The target is small nuclear ribonucleoprotein F.

Target sequence: EDPRNLPLNPKPFLNGLTGKPVMVKLKWGMEYKGYLVSVDGYMNMQLANTEEYIDGALSGHLGEVLIRCNNVLYIRGVEEEEEDGEMRE

Starting antibody Fv, numbered sequentially along each chain: VH: QVQLVESGAEVKKPGSSVKVSCKASGGTLRNSGVSWVRQAPGRGLEWMGRFLLFIDRTNYAQNFPGRVTITADKSTSTVYMELRSLTSDDTAVYYCARQNGGYYMDVWGQGTMVTVSS VL: AIRMTQSPSTLSASVGDRVTITCRASQTIFDDLAWYQQKPGKAPKLLIYDATSLQSGVPSRFSGSGSGTEFTLTISSLQPDDFATYYCQQYDHTSEWTFGQGTRLEIK

Co-folded model of the target and the binder:
């Protein structure tokens, strides 16, 4: 997608989350927690070591998951469960 | 800022193997991947494979089936590449490079010359 | 594997010239493309990532454009420090990564 005449490109934000655990909430309510492996040009996200959460409770382990960007309500880092300091002093 | 330092140059005989190390300083590799890229004298760059430290995953280029093993020691921030069954066609400079997550290579080691000759 | 083809293989130019190097992928790679500069005896240096994003510390005379299968690296006004070999590289998430064959930029 060509971002001409637009001030924002979300890919730099997603690139900053690569290699980190994230939580992805889908528009229909399910959440997926896993490591963000890659993001393609359409903002589709590949997660690894992925756990599915329904109503805040772990419901399954999915391993590798490809999440289409049009299904995503939001994505966030899992900062409180992440090992801080591994990227900088 | 991460810096990558590779082990020293090597001279090897055909049929042997070589193991090159790549040590990070000034930061950690825990949220990164490390690729190995080689370059024969006067030739272009050739991707060999990678290790994704955040999920302990390896991927190898098809041109090296069964000949390349990439490993990591997270406690020392060191990644290793072993190339087996060497031939003179393996004479090259071997670079390690940090991947921004699963992506492009933003930090490169200085390169390790491996010469394979009888 | 996705083949990356650069053109030209060698380019002669003068200081101050605007130059353009192209890179073609054998199938769509979206914007998963990086450009590297390499000088003799040195490791490659990242210039452009995600097709159009300038790496920190790289002069603004470098720019990237394109998406899908056709990509361009442009140097708006060549400086003496820019004579080098340039490589494109795809990092599509579904395939092994490959480089273009390189473009050697020489002083005319």
């Amino acid at each position: 997608e060509d971002p001409r005449n637009l001030p924002l490109n979300p890919k730099p934000f997603l690139n900053g989350l690569t290699g980190k655990p994230v939580m992805v909430k889908l528009k229909w309510g399910m959440e997926y927690k896993g490591y963000l492996v890659s993001v393609d040009g359409y903002m589709n996200m590949q997660l690894a070591n992925t756990e599915e959460y329904i109503d805040g409770a772990l419901s399954g382990h999915l391993g590798e998951v490809l999440i289409r960007c049009n299904n995503v309500l939001y994505i966030r880092g899992v900062e409180e469960e992440e090992e801080d300091g591994e990227m900088r002093e | 800022q991460v810096q990558l330092v590779e082990s020293g140059a090597e001279v090897k005989k055909p049929g042997s193997s070589v193991k090159v190390s790549c040590k990070a300083s000034g930061g950690t590799l825990r949220n990164s991947g490390v690729s190995w890229v080689r370059q024969a004298p006067g030739r272009g760059l050739e991707w060999m494979g990678r290790f994704l430290l955040f999920i302990d995953r390896t991927n190898y280029a098809q041109n090296f089936p069964g000949r390349v093993t990439i490993t990591a020691d997270k406690s020392t921030s060191t990644v290793y590449m072993e190339l087996r069954s060497l031939t003179s066609d393996d004479t090259a400079v071997y670079y390690c490079a940090r991947q921004n997550g699963g992506y492009y290579m933003d930090v490169w080691g200085q390169g390790t010359m491996v010469t394979v000759s009888s | 594997a996705i083949r990356m083809t650069q053109s030209p293989s060698t380019l002669s130019a003068s200081v101050g010239d605007r130059v353009t190097i192209t890179c073609r992928a054998s199938q769509t790679i979206f914007d998963d493309l990086a450009w590297y500069q390499q000088k003799p005896g040195k490791a490659p240096k990242l210039l452009i990532y995600d097709a159009t994003s300038l790496q920190s510390g790289v002069p603004s005379r470098f720019s990237g454009s394109g998406s899908g299968t056709e990509f361009t690296l442009t140097i708006s006004s060549l400086q003496p420090d820019d004579f080098a070999t340039y490589y494109c590289q795809q990092y599509d998430h579904t395939s092994e990564w490959t480089f273009g064959q390189g473009t050697r930029l020489e002083i005319k």

Every structure and binding effect described here is computed, and none has been measured.

Problem: Trial 1 puts heavy F54L + heavy Y103W into the starting design, the first parent. What happens?

Solution: The pair is predicted to diminish binding. In the parent, heavy F54 in CDR-H2 rests on target G19, Y35 and V37. Heavy Y103 in CDR-H3 lies against target N15, T18 and S38 and hydrogen-bonds to the V39 backbone. Leucine may cover too little, or tryptophan may be too bulky, but the variant has no reliable pose to tell us.

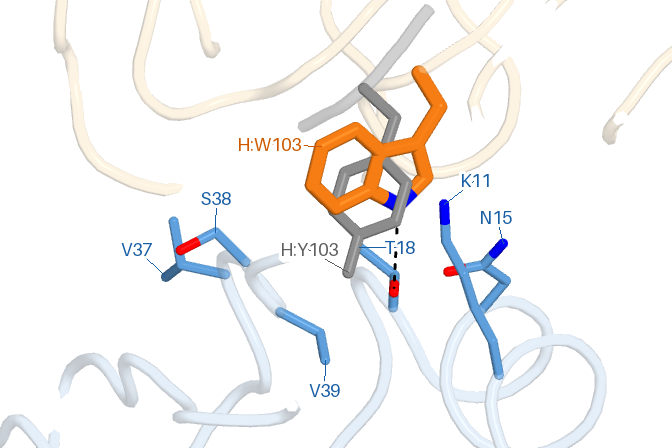
Heavy Y103W near target N15, T18, S38 and V39, with the old side chain gray, the new one orange and target residues blue. Only one of the repeated predictions is pictured each time, with dashes for its possible hydrogen bonds; only those that persist from model to model count as bonds in the text.

Problem: How does heavy R30T + heavy Y103F fare in trial 2?

Solution: It is predicted to diminish binding. Heavy R30 in CDR-H1 has no lasting target contact in the parent, while phenylalanine at heavy 103 keeps the ring but lacks tyrosine's hydrogen-bonding hydroxyl. The variant cannot be placed with certainty, and neither swap can be singled out.

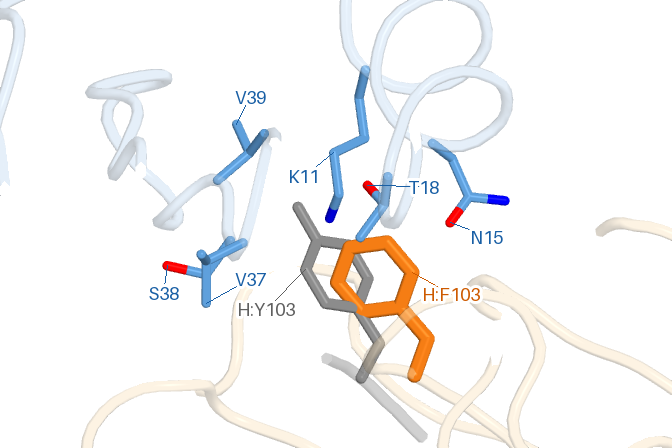
Heavy Y103F beside target N15, T18, S38 and V39.

Problem: What does heavy R57T + heavy G102L do in trial 3?

Solution: Binding is predicted to diminish. Threonine cannot reproduce the salt bridge from heavy R57 in CDR-H2 to target E64. Heavy G102 only grazes target T18, and leucine could crowd that spot or restrict CDR-H3. With the docking uncertain, both explanations are tentative.

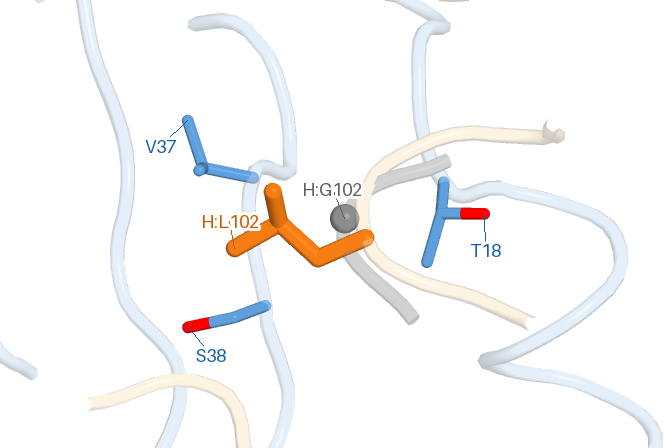
Heavy G102L with target T18, V37 and S38.

Problem: Trial 4 tests heavy T28K + light H93W. What is the effect?

Solution: These swaps are predicted to diminish binding. Heavy T28 in CDR-H1 makes no consistent contact, whereas light H93 in CDR-L3 leans on target D40. Tryptophan's double ring might fit poorly there, but no dependable pose emerges, and the added lysine could also matter.

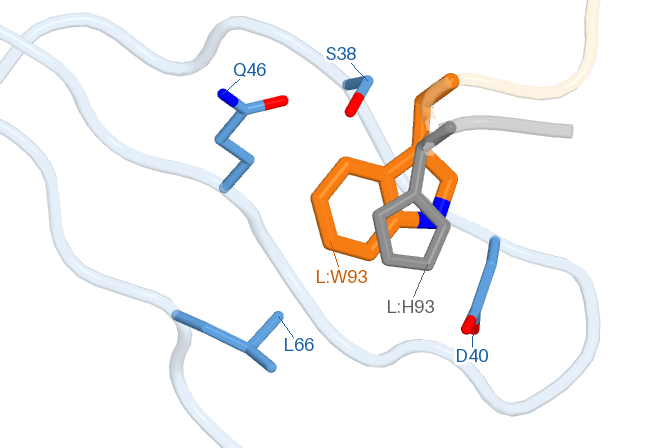
Light H93W near target S38, D40, Q46 and L66.

Problem: What follows from heavy R57K + light F30Y in trial 5?

Solution: Though chemically conservative, the pair is predicted to diminish binding. Lysine keeps the charge that heavy R57 offers target E64, with less reach. Tyrosine adds a hydroxyl to the CDR-L1 ring lying on target G41 and Y42. The variant's placement is too uncertain to show which matters.

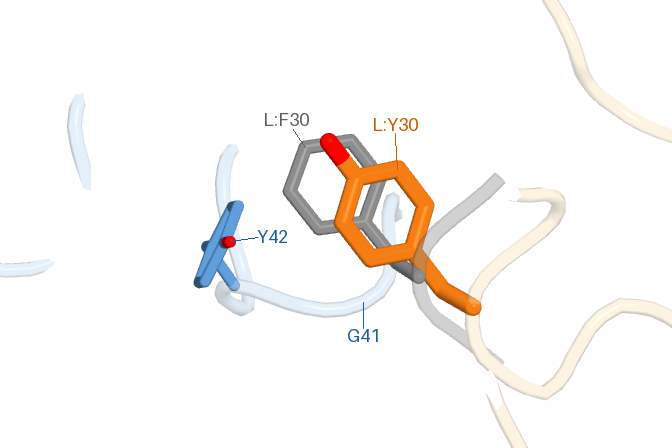
Light F30Y next to target G41 and Y42.

Problem: How does trial 6, heavy R57Y + heavy G101P, compare with the parent?

Solution: It too is predicted to diminish binding, with no trustworthy pose. Tyrosine removes the charge that pairs with target E64, and proline stiffens CDR-H3 where glycine brushes target T18. Every design lacking heavy R57 so far has fared worse, but each carries a second swap.

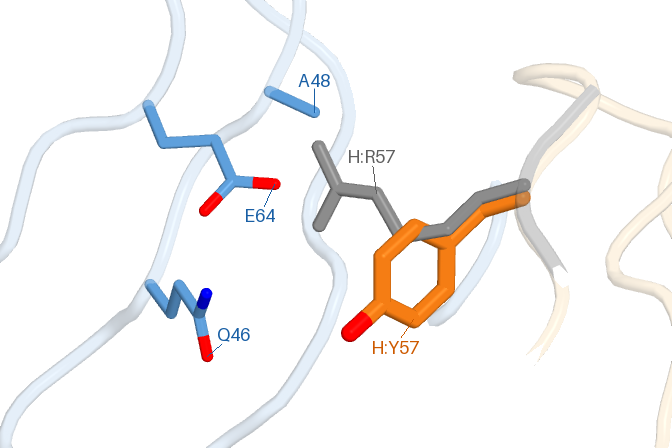
Heavy R57Y with target Q46, A48 and E64.

Problem: What does heavy I55Q do on its own in trial 7?

Solution: The swap is predicted to diminish binding. Heavy I55 in CDR-H2 sits against target Y35 and A48, and the glutamine variant finds no clear docking position. A polar amide is probably a poor substitute for branched hydrocarbon on this nonpolar patch.

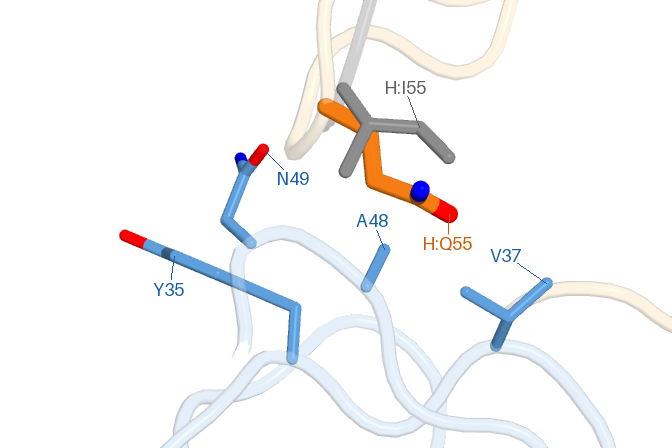
Heavy I55Q near target Y35, V37, A48 and N49.

Problem: What comes of heavy R30K + light H93N in trial 8?

Solution: Predicted binding is essentially unchanged, so the parent stays. Heavy K30 forms a salt bridge with target E80, where arginine had no stable partner. Light N93 still touches target D40 and now also meets S38, with a hydrogen bond. These polar contacts may only repay the cost of shedding water.

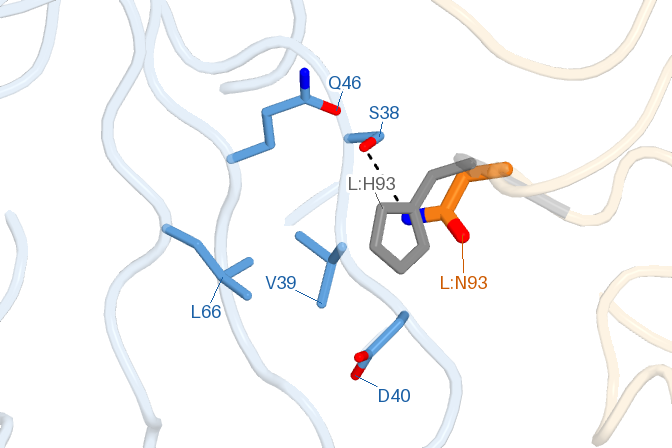
Light H93N among target S38, V39, D40, Q46 and L66.

Problem: Trial 9 combines heavy Y103L + light D32S. How does it do?

Solution: The combination is predicted to boost binding and becomes the parent. Heavy L103 keeps the packing on target T18 and S38 but gives up N15 and the V39 backbone bond. Light S32 in CDR-L1 loses aspartate's salt bridge to target K11 and just skims D40. Elsewhere, heavy N31 settles against target G19 and K20, and heavy N100 hydrogen-bonds to T18. A smaller side chain may let the heavy loops sit closer, or removing an acid near target D40 may ease repulsion. The trial cannot separate the two.

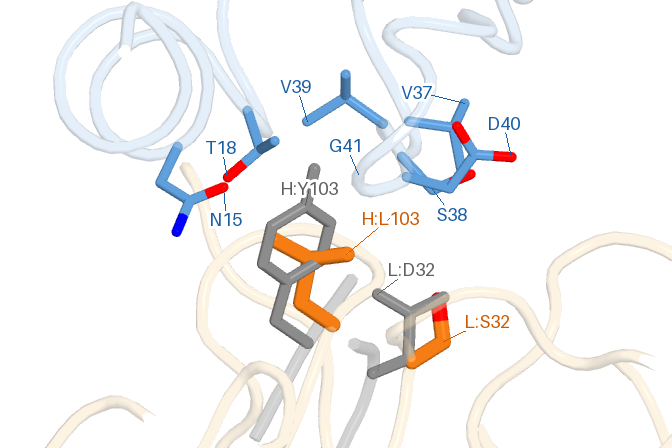
Heavy Y103L + light D32S with target N15, T18, S38, V39 and D40.

Problem: What is the effect of heavy I55N in trial 10?

Solution: It is predicted to diminish binding sharply. Isoleucine's packing on target Y35 and A48 gives way to a complex with no well-defined pose. Both amides tried here do worse as lone swaps, which suggests that this patch needs a hydrophobic partner.

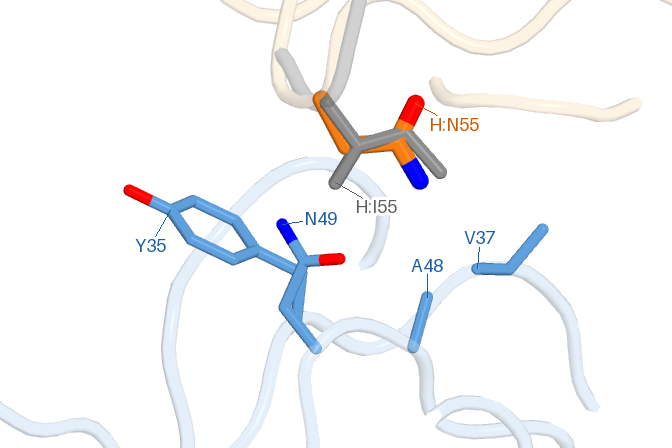
Heavy I55N laid onto the parent's pose, near target Y35, V37, A48 and N49.

Problem: How does heavy L103Q + light F30I perform in trial 11?

Solution: Binding is predicted to get a boost, and both swaps carry forward. Heavy Q103 lets go of target T18, stays on S38, and hydrogen-bonds to N15 and the V39 backbone, as suits an amide facing polar groups. Light I30 touches target G41 as well as the D40 and Y42 that phenylalanine covers in the parent, perhaps because it fits this loop more snugly. Heavy I55 also reaches target N49, and light D31 reaches G41. This trial alone cannot divide the credit.

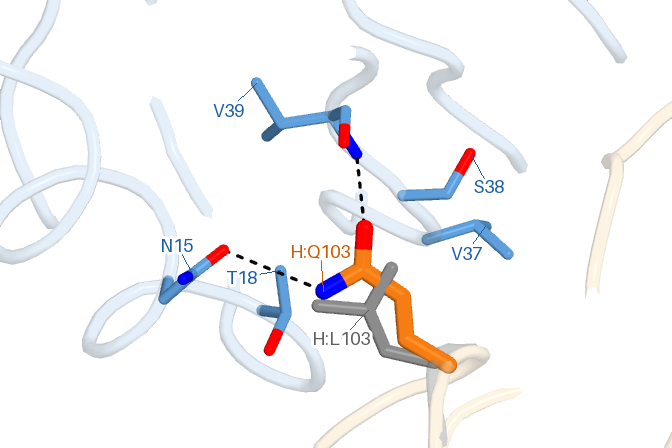
Heavy L103Q beside target N15, T18, S38 and V39.

Problem: What happens with heavy F54S + light H93Q in trial 12?

Solution: The pair is predicted to diminish binding greatly, and the docking becomes unreliable. Serine is far too small to replace the ring of heavy F54 across target G19, Y35 and V37. Light H93, which rests on target Q46 in this parent, becomes a flexible amide. Lost hydrophobic cover at heavy 54 is a plausible cause, though it is not isolated.

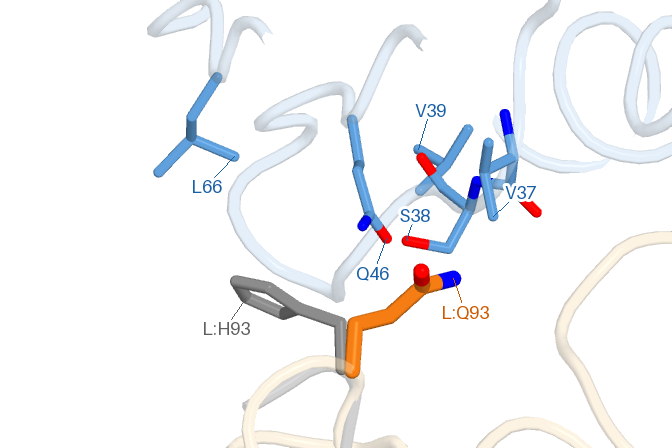
Light H93Q laid onto the parent's pose, near target S38, V39, Q46 and L66.

Problem: Trial 13 introduces heavy N100V + heavy G101S. What results?

Solution: These CDR-H3 swaps are predicted to diminish binding severely. Heavy N100 hydrogen-bonds to target T18 through both side chain and backbone, while valine holds no lasting contact. Heavy S101 packs against T18 and bonds to it and to the target V37 backbone, where glycine only brushes T18, G19 and V37. Light H93 gains bonds to target S38 and D40. However, heavy N31 loses its packing on target G19 and K20, and heavy Q103 loses its bond to N15. The new contacts apparently cannot make up for the disturbed network.

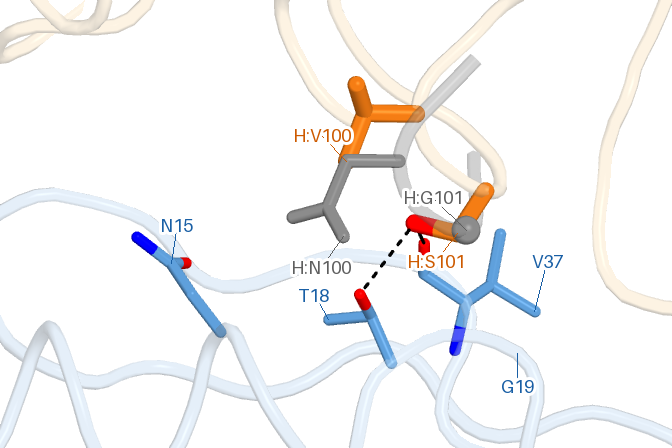
Heavy N100V + heavy G101S with target N15, T18, G19 and V37.

Problem: What does light I30N do in trial 14?

Solution: This swap is predicted to diminish binding. Isoleucine lies along target D40, G41 and Y42. Asparagine keeps Y42 and hydrogen-bonds to D40 but no longer touches G41. Close nonpolar packing seems to be worth more on this loop than the added bond.

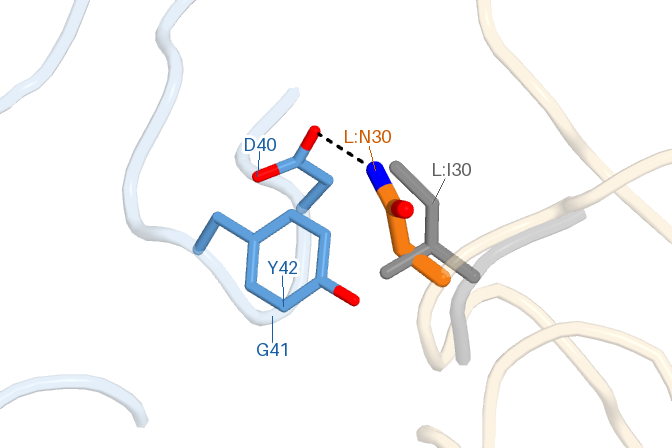
Light I30N against target D40, G41 and Y42.

Problem: How does heavy Q103L fare in trial 15?

Solution: It is predicted to leave binding about the same, and the parent keeps glutamine. Leucine trades the hydrogen bonds to target N15 and V39 for packing across N15, T18 and S38, while light D31 loses its salt bridge to target K11. Either medium-sized side chain seems to serve, which points to light F30I as the likelier source of the gain in trial 11.

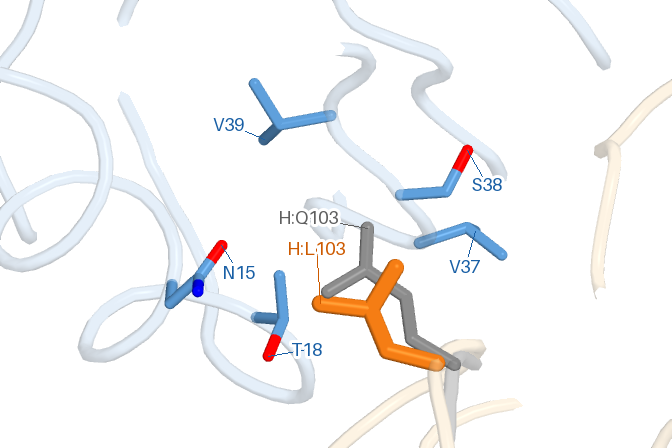
Heavy Q103L near target N15, T18, S38 and V39.

Problem: What follows from heavy L52M + heavy G101Y in trial 16?

Solution: A steep drop is the result, as the pair is predicted to diminish binding substantially. Heavy 52 in CDR-H2 hardly meets target V37 with either side chain. Heavy Y101 presses on target N15 and T18, where glycine makes only glancing contact. Light H93 picks up target S38, D40 and L66, but heavy G102 loses its backbone-to-backbone bond with target V37, heavy Q103 its bond to N15, and heavy N31 its packing on K20. The ring may wedge CDR-H3 out of place, although methionine's part is unknown.

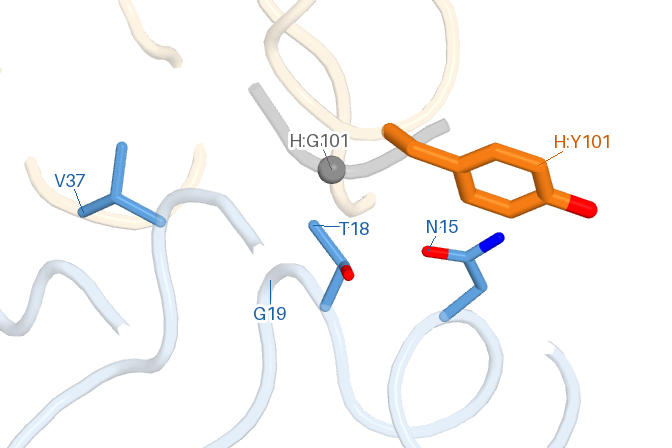
Heavy G101Y with target N15, T18, G19 and V37.

Problem: What is the effect of light H93F in trial 17?

Solution: The swap is predicted to boost binding and is carried forward. Histidine rests only on target Q46, whereas phenylalanine spreads over S38, V39, D40, N44, Q46 and L66. The gain comes despite the loss of the salt bridge from light D31 to target K11. A single nonpolar ring appears to fill this site well. Tryptophan, asparagine and glutamine brought no gain here, though each came with another swap.

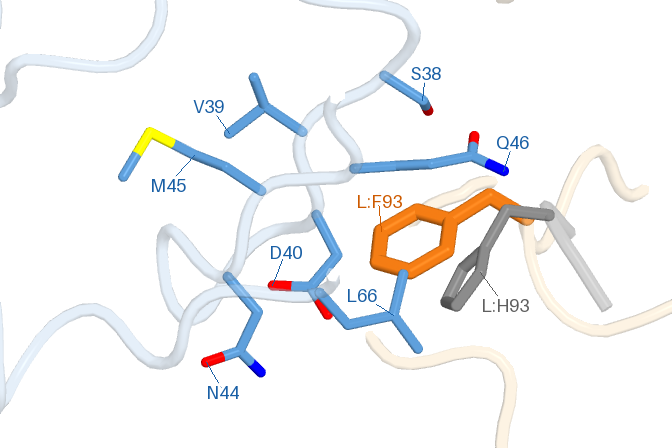
Light H93F among target S38, V39, D40, N44, Q46 and L66.

Problem: How does heavy N31K + heavy F54N do in trial 18?

Solution: Binding is predicted to diminish drastically, and no credible pose remains. Heavy N31 in CDR-H1 packs on target G19 and K20 and hydrogen-bonds to E80 and the G19 backbone. Lysine would bring a positive charge beside target K20, while asparagine at heavy 54 removes the ring covering target G19, Y35 and V37. Either could be responsible.

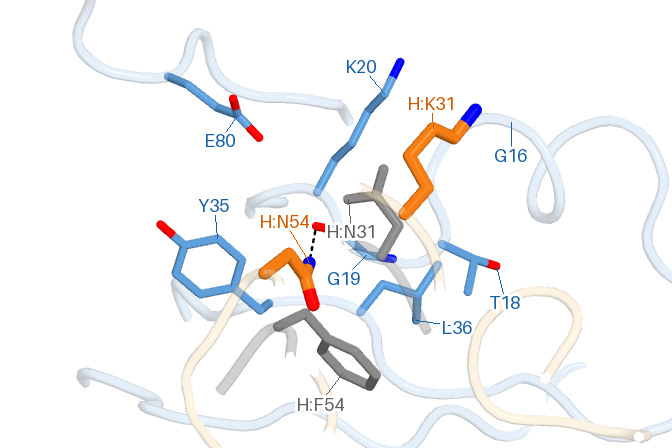
Heavy N31K + heavy F54N near target G19, K20, Y35 and E80.

The best design overall comes from trial 17. It differs from the start by heavy Y103Q + light F30I + light D32S + light H93F, has a confidently modelled interface, and is predicted to bind far better.

Its sequence: VH: QVQLVESGAEVKKPGSSVKVSCKASGGTLRNSGVSWVRQAPGRGLEWMGRFLLFIDRTNYAQNFPGRVTITADKSTSTVYMELRSLTSDDTAVYYCARQNGGQYMDVWGQGTMVTVSS VL: AIRMTQSPSTLSASVGDRVTITCRASQTIIDSLAWYQQKPGKAPKLLIYDATSLQSGVPSRFSGSGSGTEFTLTISSLQPDDFATYYCQQYDFTSEWTFGQGTRLEIK

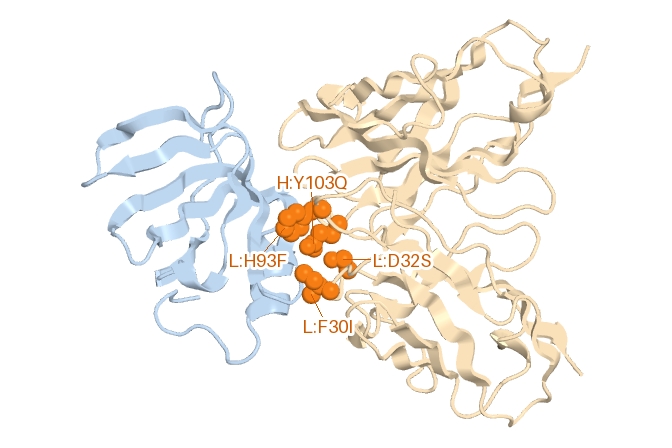
The whole final complex, with the target pale blue, the binder pale orange and the side chains that differ from the start as orange spheres.

Against this target, the predictions favor well-fitted hydrophobic side chains: isoleucine at heavy 55 on target Y35 and A48, isoleucine at light 30 along target D40 to Y42, and phenylalanine at light 93 amid target S38, Q46 and L66. Heavy F54 over target G19, Y35 and V37 also looks worth keeping, though it was only changed in pairs.

Between these patches, they favor a compact CDR-H3, with heavy N100 bonding to target T18, glycines at heavy 101 and 102 lying close to the target, and glutamine or leucine at heavy 103. Polar support comes from heavy N31 at target G19 and E80, heavy R30 at E80, heavy R57 at N49, and light D50 in CDR-L2 at K11 and N15. The salt bridges from light 31 and 32 to target K11 appear dispensable.

The predictions argue against polar amides at heavy 55 and asparagine at light 30 and, less firmly, against losing the ring at heavy 54, replacing heavy R57 or enlarging the CDR-H3 glycines. A new hydrogen bond is a poor trade when it costs close packing or disturbs the bonds around it.